The target is bacterial ribosome-binding factor A.

Target sequence: MSRRIEQVNEILRSELANLITGNLEMDGCLITVISVKTSPDLRHARVSVSVLPEHLTGTALQEIRKKNSLFSRVLKKKLNLKLIPKFNWVVDANERYAAEINRAIDEMKNT

Starting minibinder: QLFEFVEAFSRFMGFSDEQSEDLRRFVQRHYRIRLRNLPGGDPAERAERVERELARFFAPLIRRAARR

The two are predicted to dock like this:
Amino acid sequence: MSRRIEQVNEILRSELANLITGNLEMDGCLITVISVKTSPDLRHARVSVSVLPEHLTGTALQEIRKKNSLFSRVLKKKLNLKLIPKFNWVVDANERYAAEINRAIDEMKNT
Amino acid sequence: QLFEFVEAFSRFMGFSDEQSEDLRRFVQRHYRIRLRNLPGGDPAERAERVERELARFFAPLIRRAARR
Repeated sequence: MSRRIEQVNEILRSELANLITGNLEMDGCLITVISVKTSPDLRHARVSVSVLPEHLTGTALQEIRKKNSLFSRVLKKKLNLKLIPKFNWVVDANERYAAEINRAIDEMKNT
Repeated sequence: QLFEFVEAFSRFMGFSDEQSEDLRRFVQRHYRIRLRNLPGGDPAERAERVERELARFFAPLIRRAARR
């Protein structure tokens, strides 16, 4: 991966994380941008996110995808780019440490 | 400075020492990742923003756990 693509990945990671925080209103849901991998032709970018609790992952991805055109428009203007990659949002599976938080939330749901 | 919400949540949920340590490791890792995602600007302001985001997620969970 070229130095230019690595720089694009880093910029997109920070900007998308900021946009998600500022534009998604999902109480009780923590969304973390883990990584961005942009294709060499700059047409596509895979964005991996972590969602807590895990049972909200589908809903969170749906809400993020609804905002794709907003994110693209804001980033194109902010970064002065002629082309913004199409974002492909995927879930990054949480590690075993997240299991305790998900279990605790499930337990409170049953009480 | 410390993640006081981790201690409170662990206490109210009755976590073992191992469970509490796992939660602490999780919170620390996600704090670091989210902090990395906020490049530039004042480091103290970035840290405070990440702490607020994590606290906003945990605060309702702590309140619910305390009512158990």

All structures and effects on binding described here come from computation, not from experiment.

The first step, p.Ile33Thr + p.Arg36Lys, is predicted to be severely damaging. In the starting binder, Ile33 of helix 2 packs against target Thr32 and Ile34, while Arg36 hydrogen-bonds to the target Ile34 backbone. The variant cannot be placed reliably. Threonine's polarity or lysine's shorter reach could be responsible.

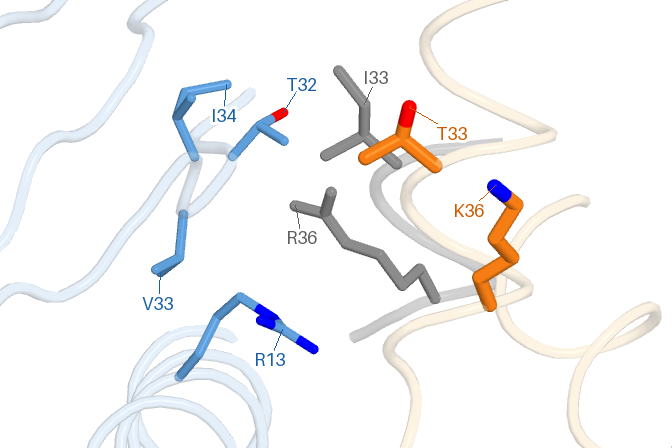
Binder p.Ile33Thr + p.Arg36Lys overlaid on the earlier pose near target Arg13, Thr32 and Ile34, with old side chains gray, new ones orange and target residues blue. Each close-up shows one of several predicted models, with close polar atoms joined by dashes; a bond that most other predictions lack is treated as absent in the text.

With p.Met13Gln + p.Arg36Leu, predicted affinity decreases sharply and no dependable pose emerges. Binder Met13, in helix 1, rests on target Ala104 and Met108, a nonpolar patch that probably suits glutamine less. Leucine at position 36 removes a positive charge beside target Arg13, but cannot make the side-chain hydrogen bond.

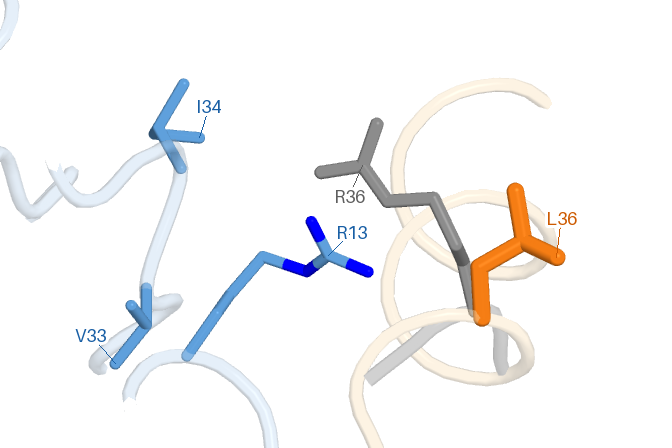
Binder p.Arg36Leu overlaid on the earlier pose near target Arg13, Val33 and Ile34.

The calculation strongly disfavors p.Arg29Asn + p.Ile33Val, leaving the binding mode uncertain. In helix 2, neutral asparagine cannot keep the salt bridge from Arg29 to target Glu95, and valine offers less surface to target Thr32 and Ile34. Either loss could matter.

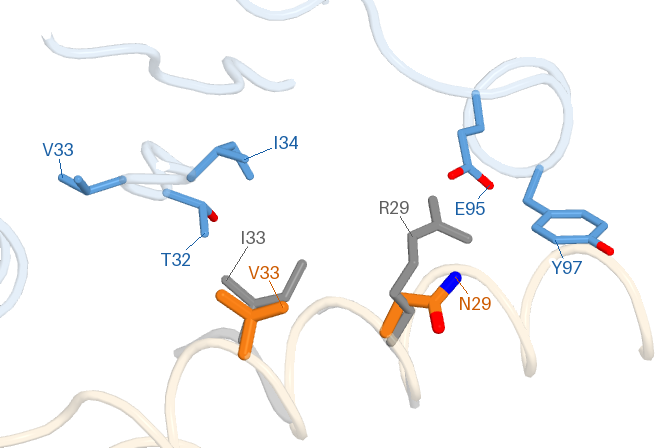
Binder p.Arg29Asn + p.Ile33Val overlaid on the earlier pose near target Thr32, Ile34 and Glu95.

The p.Phe57His variant is a much poorer predicted binder. Phe57, in binder helix 3, covers target Gly28, Cys29, Leu30 and Leu52. No reliable complex is obtained with histidine, whose smaller, polar ring probably fits this hydrophobic surface poorly.

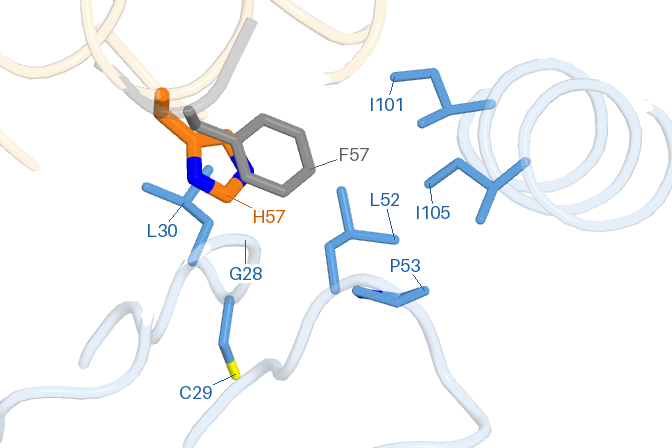
Binder p.Phe57His overlaid on the earlier pose near target Gly28, Cys29, Leu30 and Leu52.

Next, p.Leu61Ile + p.Ala65Val is predicted to diminish binding greatly. Binder Leu61 packs against target Ile105 and Met108, and Ala65 grazes Met108. The new pose is unresolved, but both replacements are β-branched and may strain helix 3 or its fit.

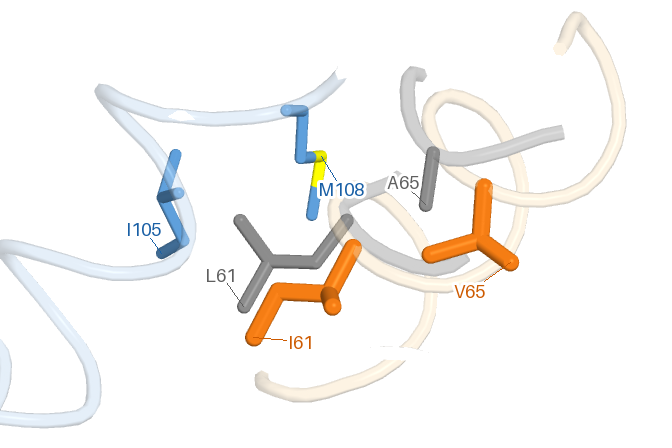
Binder p.Leu61Ile + p.Ala65Val near target Ile105 and Met108.

Predicted affinity decreases with p.Asn37Ala, and the pose becomes uncertain. Late in binder helix 2, Asn37 hydrogen-bonds to target Arg13 and the Val33 backbone and touches Ala17. Alanine lacks the amide that presumably anchors this end of the helix.

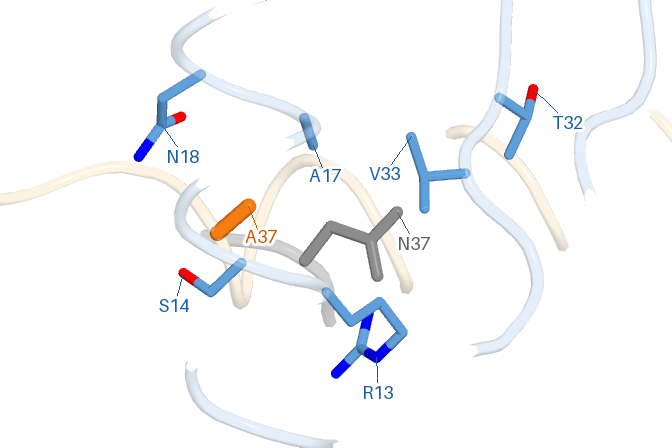
Binder p.Asn37Ala near target Arg13, Ala17 and Val33.

The pair p.Phe26Leu + p.Arg34Tyr is predicted to be highly damaging and yields no trustworthy pose. In binder helix 2, Phe26 lies against target Leu52, Tyr97, Ala98 and Ile101, and Arg34 hydrogen-bonds to target Thr32 and the Ile31 backbone. Leucine is smaller than the ring it replaces and tyrosine lacks arginine's array of donors, but their effects are not separated here.

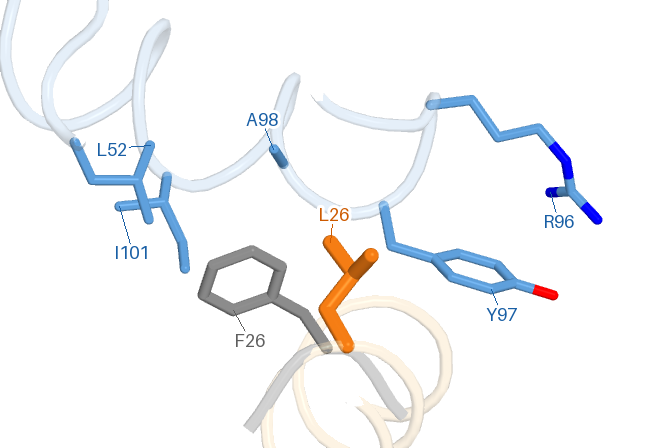
Binder p.Phe26Leu overlaid on the earlier pose near target Leu52, Tyr97, Ala98 and Ile101.

The mutation p.Pro39Arg is predicted to boost binding, and replaces the start as the best design so far. Both proline and arginine pack against target Ser14 from the loop after binder helix 2. The contacts do not explain the gain, although a freer backbone might contribute.

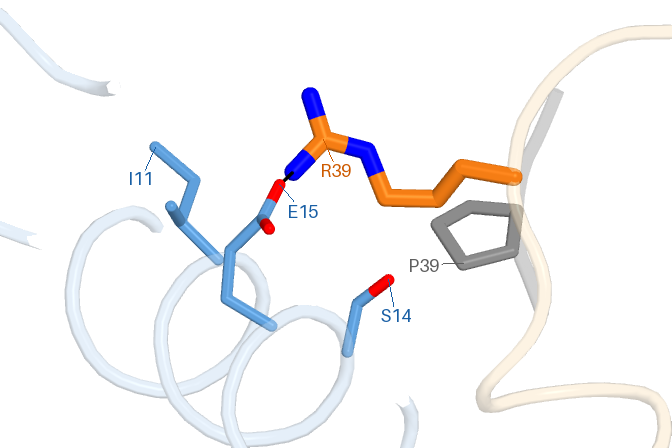
Binder p.Pro39Arg near target Ile11, Ser14 and Glu15.

On this background, p.Arg34Glu is strongly disfavored by the calculation. Glutamate only brushes target Ile31, Thr32 and Val33, and arginine's hydrogen bonds are gone. Binder Arg49 also loses its hydrogen bond to target Asn18. Position 34 probably needs a long donor, since a carboxylate cannot donate to a backbone carbonyl.

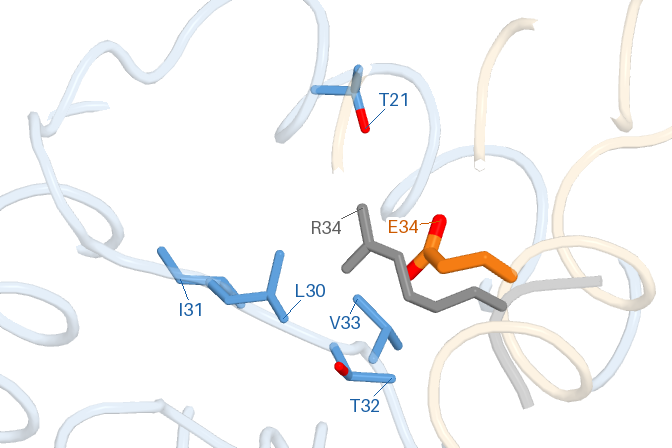
Binder p.Arg34Glu near target Ile31, Thr32 and Val33.

For p.Met13Arg + p.Arg39Asn, predicted affinity decreases steeply, without a well-defined pose. The first mutation brings a charge to the nonpolar patch at target Ala104 and Met108, and the second removes the newly gained arginine beside target Ser14. Both may contribute.

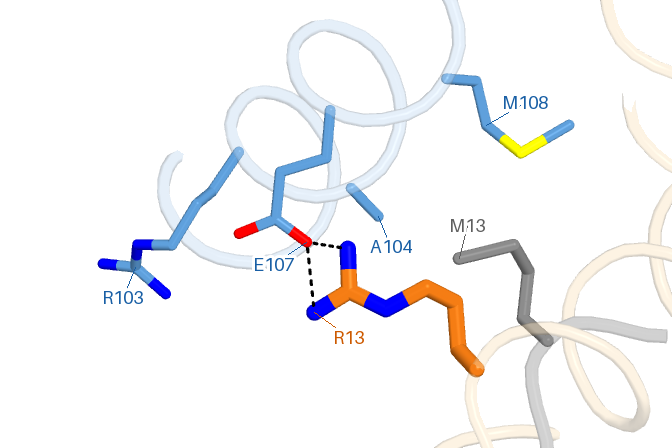
Binder p.Met13Arg near target Arg103, Ala104, Glu107 and Met108.

The combination p.Arg25Ala + p.Phe26Leu is predicted to be advantageous and becomes the best design so far. Alanine gives up packing on target Tyr97 but removes a like charge near target Arg96, possibly easing repulsion. Leu26 keeps target Leu52 and leaves Tyr97 and Ile101, while binder Phe15, His30 and Phe57 gain contact with target Ile101, Leu52 and Ile105, respectively. Neither mutation can be credited alone, but the result suggests that tyrosine at position 34 drove the earlier loss involving Leu26.

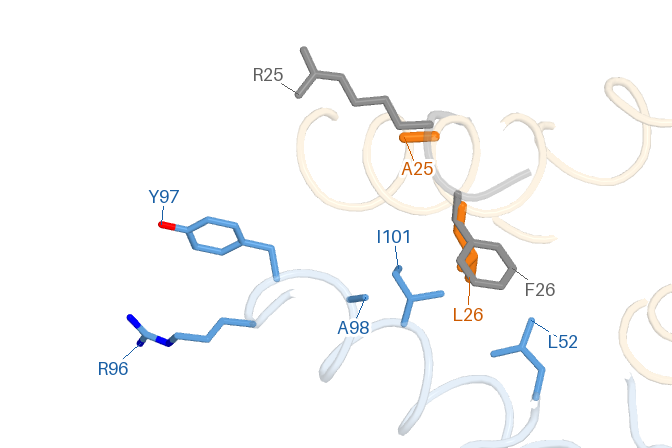
Binder p.Arg25Ala + p.Phe26Leu near target Leu52, Arg96, Tyr97 and Ile101.

Against this design, p.His30Gln + p.Phe57Met is a far poorer predicted binder. Gln30, in helix 2, preserves histidine's hydrogen bonds to target Thr32 and Ser50. Met57, however, no longer reaches target Gly28 or Ile105. The missing ring is the likelier cause, though it is not tested alone.

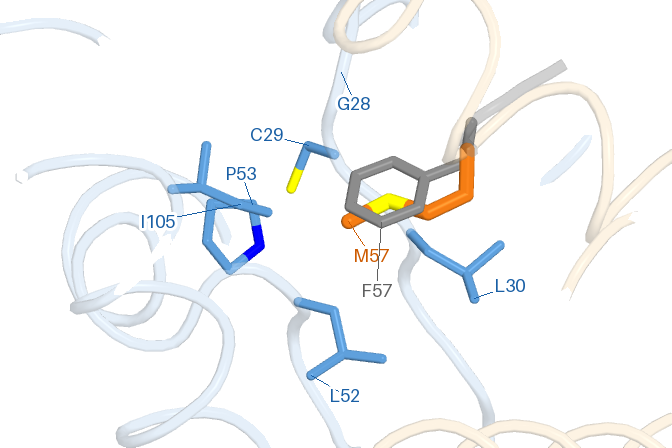
Binder p.Phe57Met near target Gly28, Leu30, Leu52 and Ile105.

A large decrease in predicted affinity follows p.Asn37Ile, for which no reliable pose is found. Like alanine, isoleucine has no side-chain group to hydrogen-bond with target Arg13 or the Val33 backbone, and its branched bulk may also crowd the site.

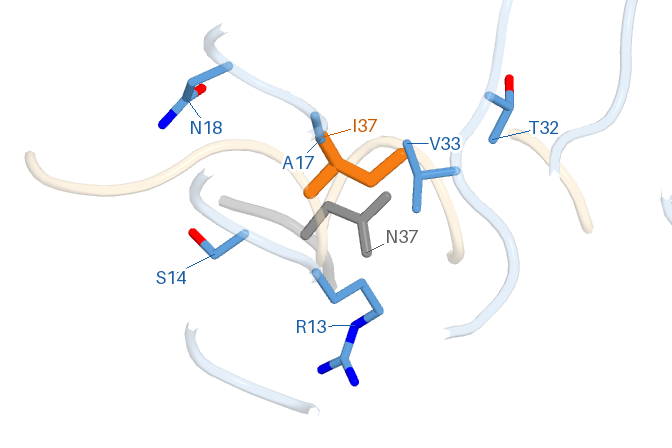
Binder p.Asn37Ile overlaid on the earlier pose near target Arg13, Ala17 and Val33.

The mutation p.Ala65Asn is predicted to diminish binding substantially. Asparagine packs against target Met108, which alanine only skims, but binder Arg68 loses its own contact there. A larger, polar residue may be awkward beside this hydrophobic side chain.

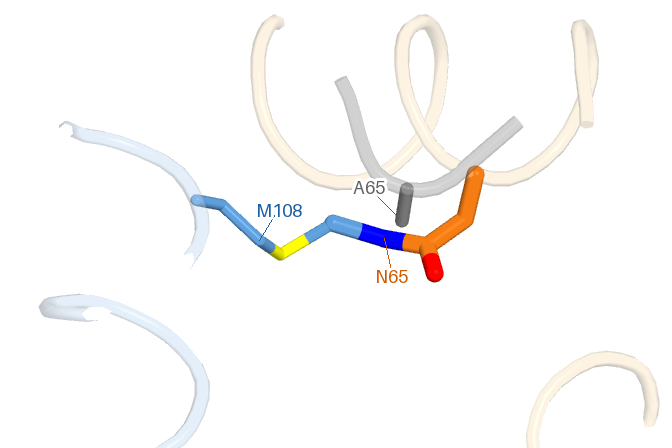
Binder p.Ala65Asn near target Met108.

The calculation disfavors p.Leu23Met + p.Phe57Ile. Met23, in binder helix 2, keeps target Ile101 and adds Ile105. Ile57 retains target Gly28, Cys29 and Leu30 but loses Leu52, Pro53 and Ile105. The reduced coverage again suggests a preference for phenylalanine, although methionine's share is unknown.

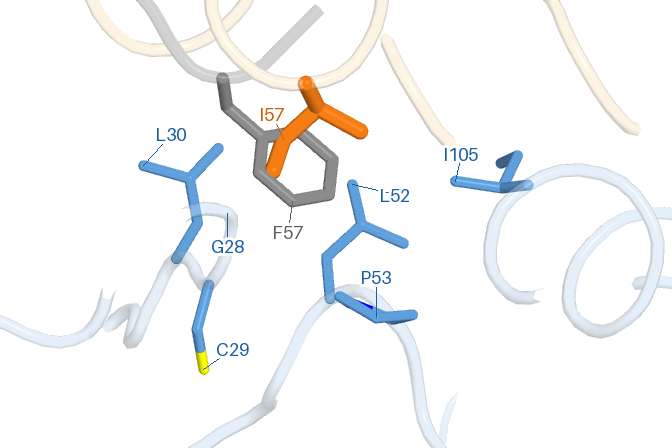
Binder p.Phe57Ile near target Gly28, Leu30, Leu52, Pro53 and Ile105.

With p.Gln19Met + p.Pro60Gly, predicted affinity increases, and both mutations are kept. Met19, in binder helix 2, packs against target Glu100 and Ile101, which glutamine hardly reaches. Gly60 lightly touches target Asp27 and Gly28, whereas proline makes no stable contact. Binder Leu26 and Arg29 gain packing on target Glu95 and Leu61 on Gly28, while Phe57 leaves target Pro53 and Ile105. Added nonpolar contact, a resettled helix 3 or both could explain the gain.

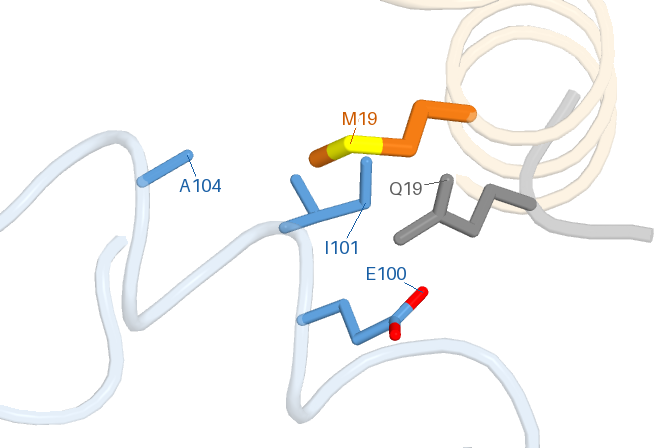
Binder p.Gln19Met near target Glu100, Ile101 and Ala104.

The best design overall carries p.Gln19Met + p.Arg25Ala + p.Phe26Leu + p.Pro39Arg + p.Pro60Gly. It is a far better predicted binder than the start, with a confidently modelled interface.

Final minibinder: QLFEFVEAFSRFMGFSDEMSEDLRALVQRHYRIRLRNLRGGDPAERAERVERELARFFAGLIRRAARR

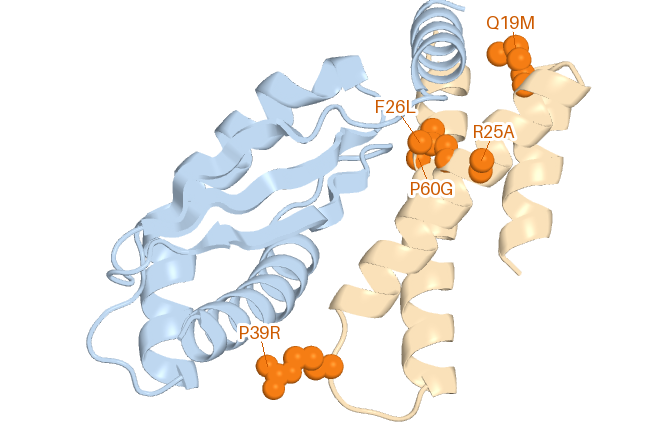
The final complex, with the target pale blue, the binder pale orange and side chains that differ from the start as orange spheres.

The predictions favor a binder that pairs specific hydrogen bonds with broad nonpolar packing. Along the target strand from Ile31 to Ile34, they favor the donors Arg34 and Asn37, with Phe57 covering target Gly28 to Leu30 and Leu52. Single mutations support these three positions, as well as arginine over proline at 39 and a small alanine at 65.

Evidence from paired mutations is less certain. It favors hydrophobic Met13, Met19 and Leu61 against the target helix bearing Ile101, Ala104, Ile105 and Met108, and the retention of Ile33, Arg36 and the salt bridge from Arg29 to target Glu95. Ala25 with Leu26, and Gly60 with Met19, are favored as pairs.

The calculation argues against an acid at binder position 34, nonpolar replacements at 37, smaller or polar residues at 57, bulkier residues at 65 and, more tentatively, polar residues at 13.